Biochemist: The target is a ferredoxin, with this sequence: MANVENRVSENVEGEYYVDDQCIACGVCVGEAPDNFEMSGDYAYVFKQPENEDEREACESALNACPVDAIGNDG

The starting antibody Fv, numbered sequentially along each chain, is: VH: EVQLVQSGAEVKKPGSSVKVSCKASGYTSTRYRIHWVRQAPGQSLEWIGYIRNDGVLIDYNQKFKNRATLTVDNPTNTAYMELSSLRSEDTAFYYCVNLRKSKNYWGQGTLVTVSS VL: DIQLTQSPSTLSASVGDRVTITCRASESISIYGDNTLTWFQQKPGKAPKLLMYAVSKLGSGVPSRFSGSGSGTEFTLTISSLQPDDFATYYCQQIYYSRFSFGQGTKVEVK

Modelled complex:
């Protein structure tokens, strides 16, 4: 699980977030395009999930992150 | 600081199995994944697979899928790689690895020698 | 799935030389690809050391004479002025859904 203390500033408030260990691989944007987007050097959450499909996508993004930089304890 | 400490060198006969341990310490996060990579003497690096420390996510290089088994013991923060049906070609240094953004953490390596 | 081919396999060079190593991927993984290209340095008897990540970013404590570039299927590692400490083997790596692919390595040795 990512570290909530080190989340990047562009994350909107809510359960899901990206922390500073993100390597900008883009896998989370591929998994949850309605919730994650890139800010050059890292990804961030621009919208918290609004339905079950988006929540499942955010969990898939969390599980796909190769450096475990996505948390759901925000 | 994150530290990965592996079990000691092993000498094995062809056809047997080996189980290498990797004890993790110094993590501040509750989830991390341990990769296993090997390197035969004078050869390139070869990815075996990974396991997340909660045991929920596991994936293997297809080459090793029938012979490698990755497990974790969460209470002790220890990951294990077991390789069965050993052959001389399996003689290698075996490493556990955790990826972080600007620095990777590697175990010290475990030499497994397979000889008759 | 992704095969990485490095060139050259061996490179003879002198201190002060500009050294360039190429890593070619069998296919582009544009969703994940360019920003997961990683370079390692390895010396005999030691574990690999992270050198570059995200194509062009320096690993922790890595001197600025190292640089990385590339996109799509072709990537390069450059040492602007080779130092004695740089004689080593270099590997490229791609990460795809936490699966690792490694290049076969490039050995940089003294001329």
């Amino acid at each position: 699980m990512a570290n909530v203390e080190n989340r990047v500033s562009e994350n909107v408030e809510g359960e899901y977030y990206v922390d500073d260990q993100c390597i900008a691989c883009g896998v989370c944007v591929g998994e949850a395009p309605d919730n994650f987007e890139m800010s050059g050097d890292y990804a961030y959450v621009f919208k918290q999930p609004e339905n079950e499909d988006e929540r499942e996508a955010c969990e898939s993004a969390l599980n796909a992150c190769p450096v475990d930089a996505i948390g759901n304890d925000g | 600081e994150v530290q990965l400490v592996q079990s000691g060198a092993e000498v094995k006969k062809p056809g047997s199995s080996v189980k290498v341990s990797c004890k993790a310490s110094g993590y501040t996060s509750t989830r991390y994944r341990i990769h296993w990579v090997r390197q035969a003497p004078g050869q390139s690096l070869e990815w075996i697979g990974y396991i997340r420390n909660d045991g929920v996510l596991i994936d293997y290089n297809q080459k090793f899928k029938n012979r490698a088994t990755l497990t974790v013991d969460n209470p002790t923060n220890t990951a294990y790689m077991e390789l069965s049906s050993l052959r001389s070609e399996d003689t290698a240094f075996y490493y556990c690895v955790n990826l972080r953004k600007s620095k990777n953490y590697w175990g010290q390596g475990t030499l497994v020698t397979v000889s008759s | 799935d992704i095969q990485l081919t490095q060139s050259p396999s061996t490179l003879s060079a002198s201190v002060g030389d500009r050294v360039t190593i190429t890593c070619r991927a069998s296919e582009s993984i544009s969703i994940y690809g360019d920003n997961t290209l990683t370079w390692f340095q390895q010396k005999p008897g030691k574990a690999p050391k992270l050198l570059m990540y995200a194509v062009s970013k320096l690993g922790s404590g890595v001197p600025s004479r190292f640089s990385g570039s590339g996109s799509g299927t072709e990537f390069t590692l450059t040492i602007s002025s080779l130092q004695p400490d740089d004689f080593a083997t270099y590997y490229c790596q791609q990460i795809y859904y936490s699966r690792f692919s490694f290049g076969q390595g490039t050995k940089v040795e003294v001329k």

How does it sit?

Structural biologist: Every structure and binding effect here is a computed estimate, presumably reasonable but not measured. Heavy-chain R33 hydrogen-bonds to the backbone of target N63 and C65 and forms a salt bridge with D68, while heavy-chain R100 and K101 meet the target loop around Q21. The light chain covers target A24 to V27, and light-chain K57 pairs with target D41.

Biochemist: What happens with heavy-chain Y32->R plus light-chain N35->P?

Structural biologist: The tyrosine grazes target D68, and the asparagine hydrogen-bonds to target A24's backbone. Predicted binding is essentially unchanged, so the starting design remains our template, the running best. Proline makes no lasting contact, but light-chain D34 gains a backbone hydrogen bond with target A24, which may compensate.

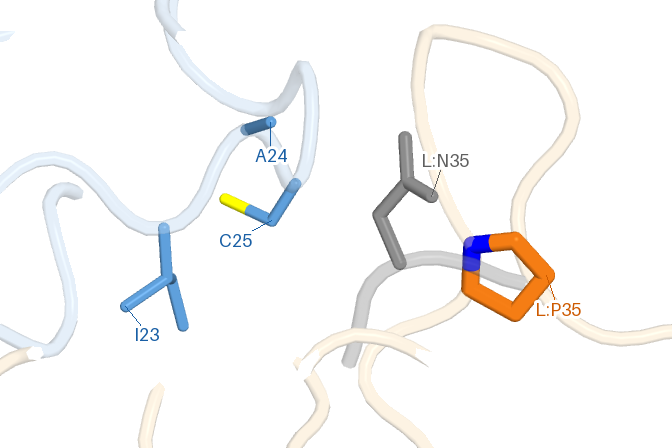
Light-chain N35->P beside target I23, A24 and C25, with the old side chain gray, the new one orange and target residues blue. The close-ups each come from a single predicted structure, whose polar contacts are dashed; the text follows the consensus of the predictions, so the two can differ.

Biochemist: And heavy-chain T28->S with K101->R?

Structural biologist: The threonine brushes target N3; the lysine lies along target Q21 to I23, hydrogen-bonding with Q21 and C22. This pair is predicted to bind more tightly and becomes the template. Arginine keeps those contacts, adding packing on target Y42 and a hydrogen bond to D41's backbone, while serine stays peripheral. The broad guanidinium group probably explains the gain, though the mutations are not separated.

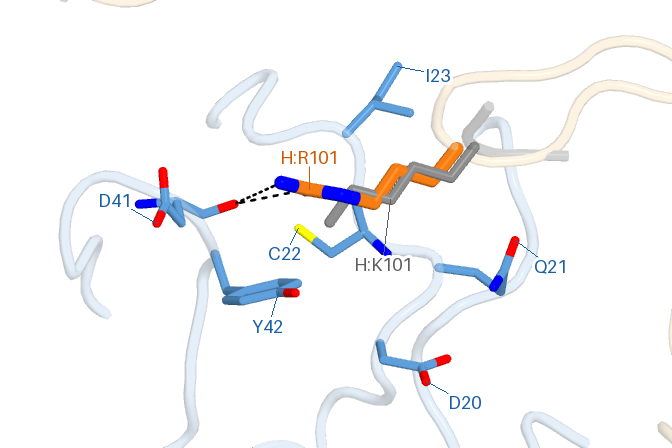
Heavy-chain K101->R with target Q21 to I23, D41 and Y42.

Biochemist: What about heavy-chain R101->D?

Structural biologist: The arginine bridges the target's Q21 and D41 loops. Predicted binding is greatly reduced. Aspartate only skims target D20, Q21 and I23; it is probably too short, and its charge may be unwelcome near target D20 and D41.

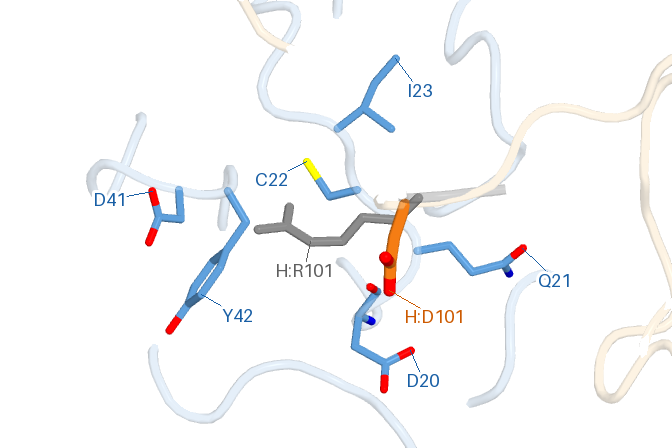
Heavy-chain R101->D near target D20, Q21, I23 and D41.

Biochemist: How does light-chain I31->F fare?

Structural biologist: Isoleucine rests against target V27. The modelled interface is about as good as before, and the template stands. Phenylalanine merely grazes target G26, so its extra bulk seems unused.

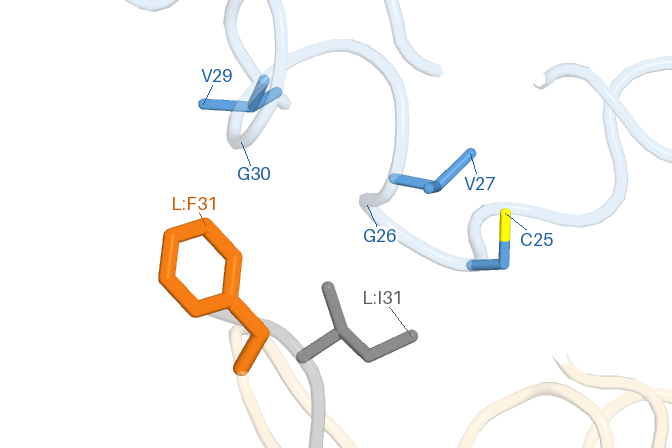
Light-chain I31->F beside target G26 and V27.

Biochemist: And heavy-chain R100->N?

Structural biologist: This arginine packs against target Q21 and hydrogen-bonds to it. The variant is predicted to bind more weakly. Asparagine scarcely reaches that residue, and heavy-chain R101 loses its bond to target Q21 and its packing on I23, suggesting that one arginine helps position the other.

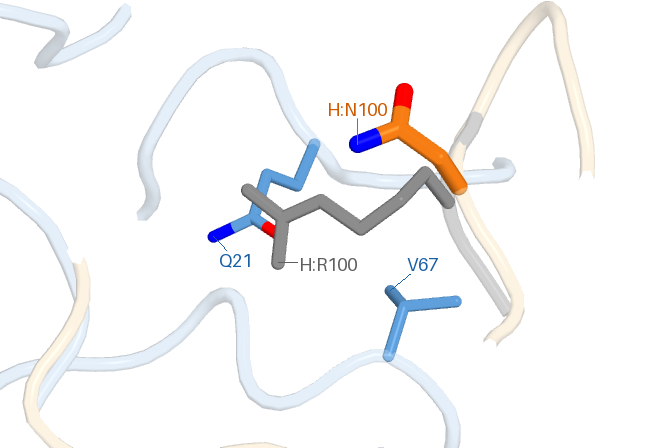
Heavy-chain R100->N with target Q21 and V67.

Biochemist: What does light-chain D34->Q do?

Structural biologist: Aspartate sits against target C25. The modelled interface improves, and glutamine joins the template. It contacts target A24, C25 and M38, although light-chain Y53 and Y97 let go of target I23 and E31, respectively. A longer, neutral side chain plausibly suits this largely nonpolar patch.

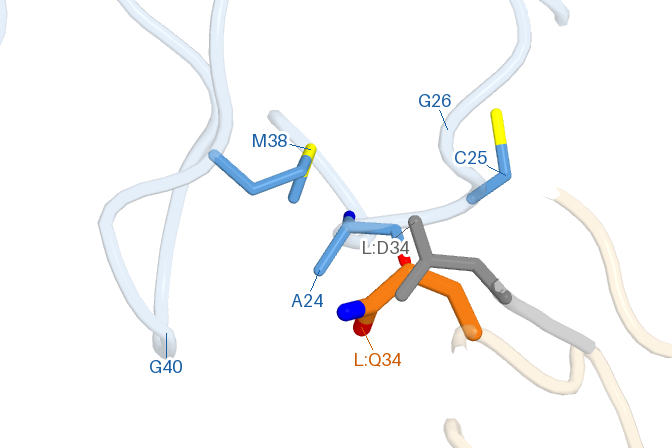
Light-chain D34->Q among target A24, C25 and M38.

Biochemist: And light-chain S98->T?

Structural biologist: Serine lightly touches target A64 and P66. Predicted binding is sharply reduced. Threonine packs against both, and light-chain I95 gains contact with target P66, while heavy-chain T30 loses a hydrogen bond to target M1. These contacts do not readily explain so large a drop.

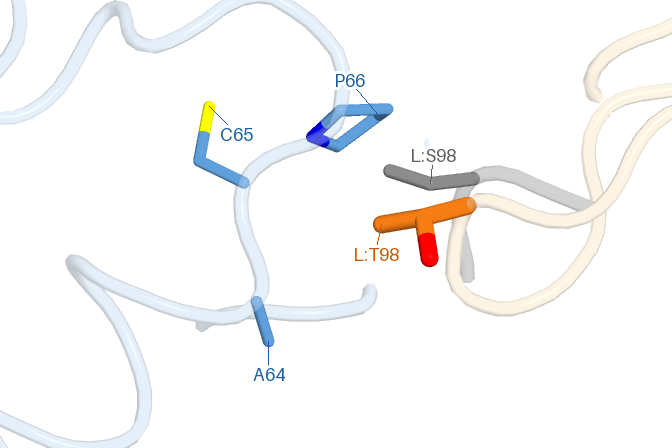
Light-chain S98->T beside target A64, C65 and P66.

Biochemist: What about heavy-chain S28->H together with L57->F?

Structural biologist: Serine brushes target N3, and leucine leans on target N63. The modelled interface deteriorates. Both replacements keep those contacts, but heavy-chain R101 comes away from target I23. Added bulk may shift the fit, though neither mutation can be singled out.

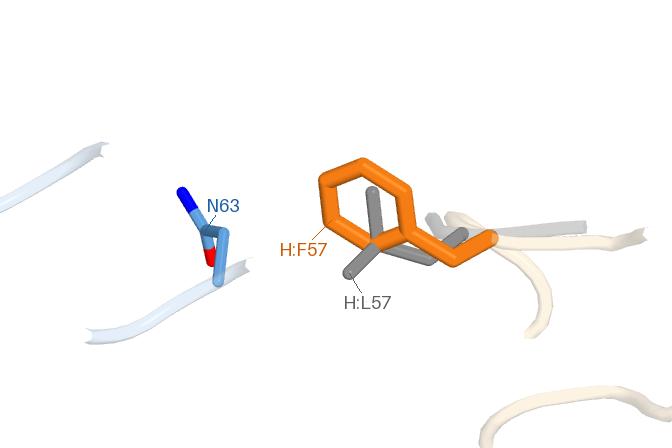
Heavy-chain L57->F next to target N63.

Biochemist: How about light-chain Y32->F?

Structural biologist: Tyrosine lies over target V29 and G30. Predicted binding holds steady, so the template keeps tyrosine. Phenylalanine covers the same residues, which suggests the hydroxyl contributes little.

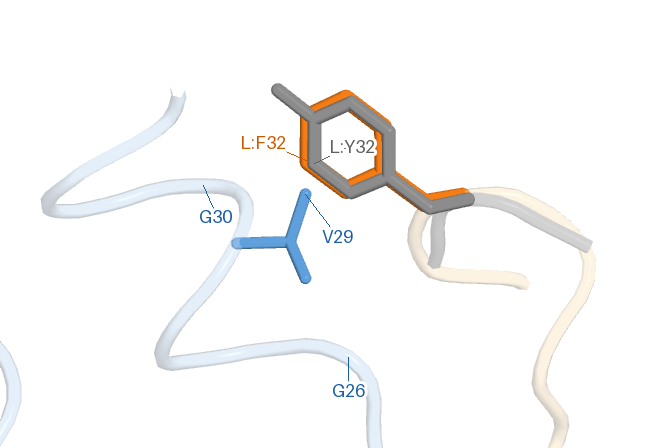
Light-chain Y32->F with target G26, V29 and G30.

Biochemist: What happens with heavy-chain R33->W?

Structural biologist: Arginine bonds to the backbone of target N63 and C65 and pairs with D68. The variant is predicted to bind far more weakly. No reliable pose emerges, so new contacts cannot be described. Presumably a bulky, neutral indole cannot reproduce that charged network.

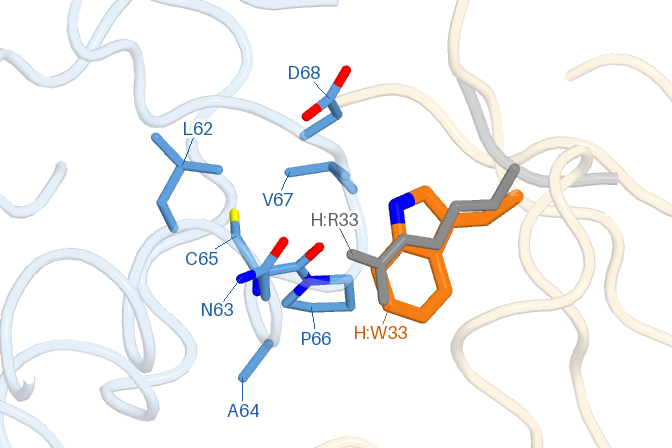
Heavy-chain R33->W with target N63, C65 and D68.

Biochemist: And heavy-chain R33->G combined with light-chain I31->V?

Structural biologist: The arginine holds that same network, and the isoleucine now rests on target G26. Predicted binding falls steeply, and the complex cannot be placed with confidence. Losing arginine's side chain is a plausible cause, but this trial cannot separate it from the valine's effect.

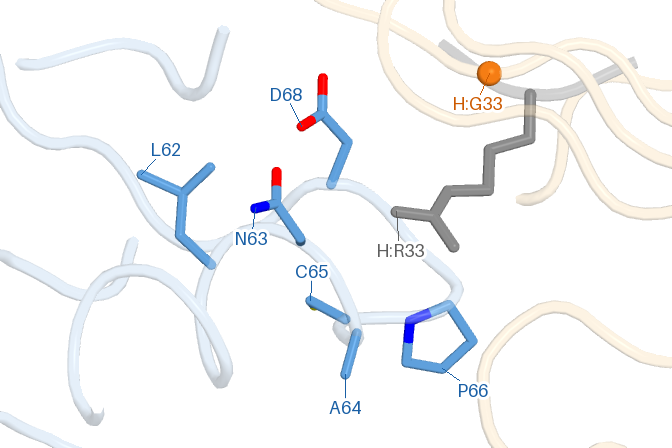
Heavy-chain R33->G near target N63, C65 and D68.

Biochemist: What of heavy-chain L99->S with light-chain T36->W?

Structural biologist: Leucine just reaches target P66 and V67, and threonine skims target I23 and C25. The modelled interface deteriorates badly. Tryptophan packs against target I23 and serine grazes V67, but heavy-chain R100 loses its hydrogen bond to target Q21, and light-chain Q34 leaves target M38. Either mutation could be displacing neighbouring loops.

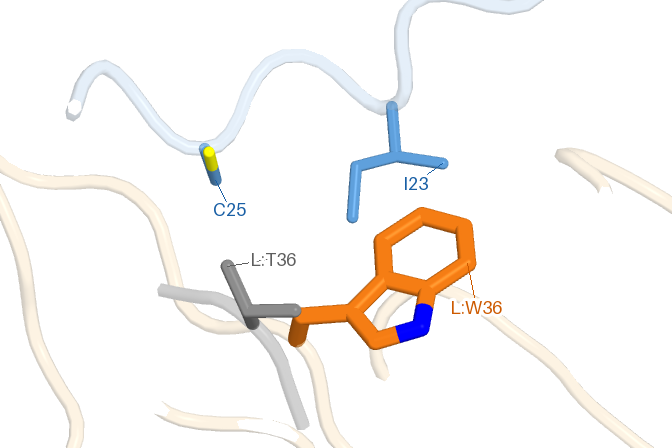
Light-chain T36->W beside target I23 and C25.

Biochemist: And light-chain Y32->W?

Structural biologist: Tyrosine covers target V29 and G30. There is no appreciable change in predicted binding, and the template stays. Tryptophan keeps both contacts and adds target P33, so apparently any of the three aromatic rings serves about equally.

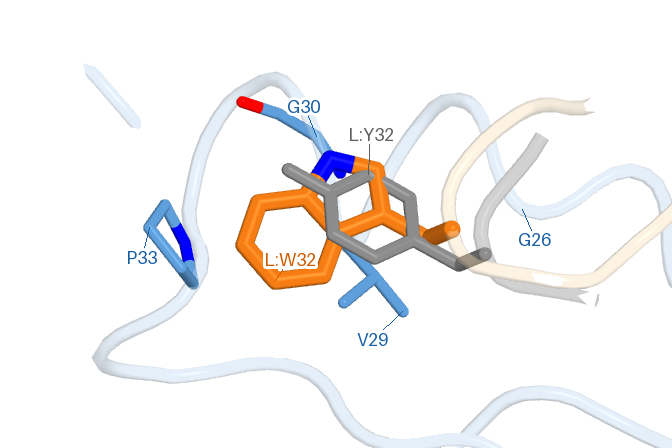
Light-chain Y32->W with target V29, G30 and P33.

Biochemist: What does heavy-chain L99->F do?

Structural biologist: Leucine has only glancing contact with target P66 and V67. Much weaker binding is predicted. Phenylalanine brushes target V67, while the light chain gains contacts with target I23 and P66 and loses one with V29. Perhaps leucine's particular shape supports the binding loops; its direct contacts explain little.

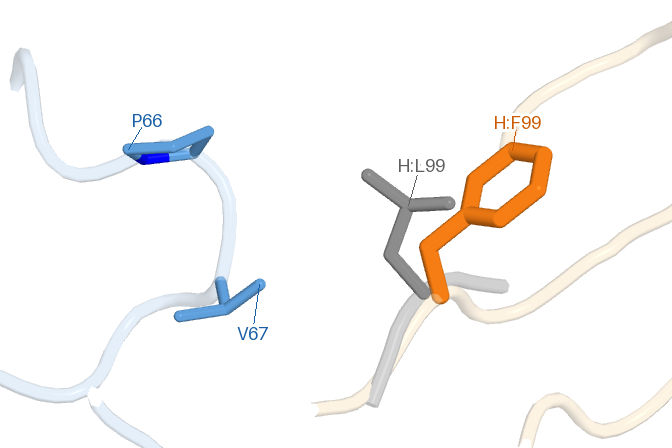
Heavy-chain L99->F near target P66 and V67.

Biochemist: How does heavy-chain R101->H fare?

Structural biologist: Arginine spans target Q21 to I23 and Y42, bonding to the backbone of C22 and D41. Predicted binding is strongly reduced. Histidine hydrogen-bonds with target Q21, C22 and Y42, but loses the I23 packing and the D41 backbone bond. Heavy-chain R52 and L57 also release target N63. Like aspartate, histidine probably lacks the necessary reach and dependable positive charge.

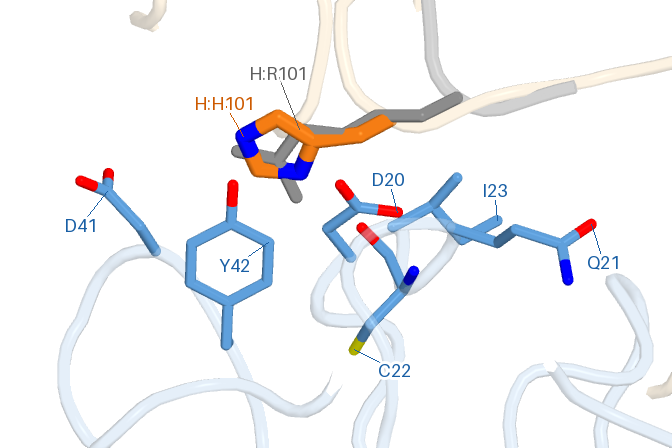
Heavy-chain R101->H among target Q21, C22, D41 and Y42.

Biochemist: And heavy-chain R33->L?

Structural biologist: Arginine ties together target N63, C65 and D68. With leucine, the design is predicted to bind much more weakly and has no trustworthy pose. A hydrocarbon side chain offers neither hydrogen bonds nor charge, which likely accounts for the loss.

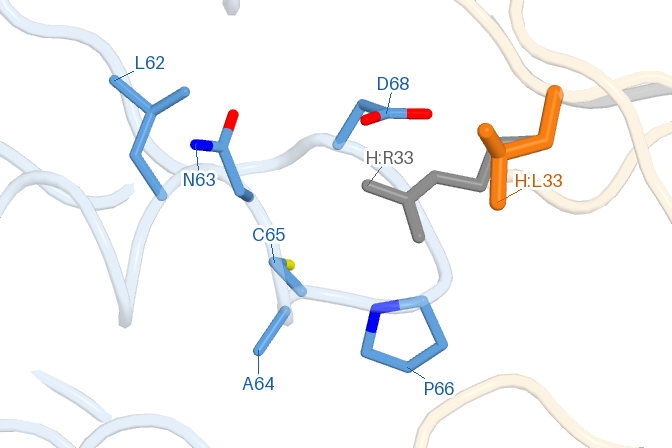
Heavy-chain R33->L, laid onto the earlier design's pose, with target N63, C65 and D68.

Biochemist: What about light-chain I31->Y?

Structural biologist: Isoleucine contacts target G26. Predicted binding is improved, making this the template. Tyrosine covers target G26 and V27, light-chain Y97 regains its hydrogen bond to target E31, and light-chain T36 packs against target C25, although heavy-chain R33 loses its backbone bond to target D68. Phenylalanine brings no gain in an earlier template, so the hydroxyl or the changed surroundings may matter, but no hydrogen bond from the new tyrosine to the target appears.

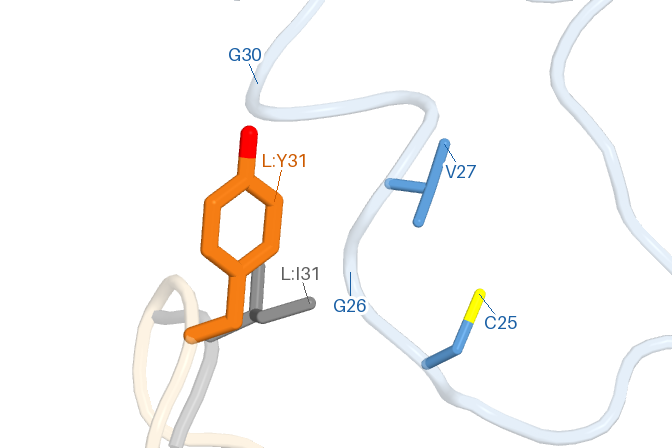
Light-chain I31->Y beside target C25, G26 and V27.

Biochemist: Which design comes out best overall?

Structural biologist: The one carrying heavy-chain T28->S and K101->R with light-chain D34->Q and I31->Y. It is predicted to bind far more tightly than the start, with a confidently modelled interface.

Its sequence is: VH: EVQLVQSGAEVKKPGSSVKVSCKASGYSSTRYRIHWVRQAPGQSLEWIGYIRNDGVLIDYNQKFKNRATLTVDNPTNTAYMELSSLRSEDTAFYYCVNLRRSKNYWGQGTLVTVSS VL: DIQLTQSPSTLSASVGDRVTITCRASESISYYGQNTLTWFQQKPGKAPKLLMYAVSKLGSGVPSRFSGSGSGTEFTLTISSLQPDDFATYYCQQIYYSRFSFGQGTKVEVK

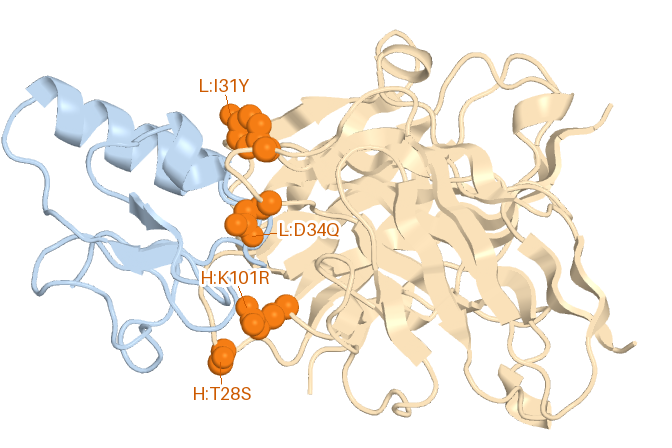
The whole final complex, with the target pale blue, the binder pale orange and side chains that differ from the start as orange spheres.

Biochemist: So what does this target want from a binder?

Structural biologist: The predictions favor long, positive hydrogen-bond donors facing its exposed backbone and acidic residues: heavy-chain R33 at target N63, C65 and D68, and heavy-chain R101 between target C22 and D41, supported by heavy-chain R100 at target Q21. On the light chain, they favor neutral packing: glutamine at 34 against target A24, C25 and M38, tyrosine at 31 over target G26 and V27, and an aromatic ring at 32 over target V29 and G30.

They argue against replacing those arginines, heavy-chain L99 or light-chain S98, even though the latter two hardly touch the target. Extra bulk at light-chain 36 or heavy-chain 57 is also suspect, though seen only in paired mutations. Added contact seems worthwhile only when the arginines keep their hold on the target's loops.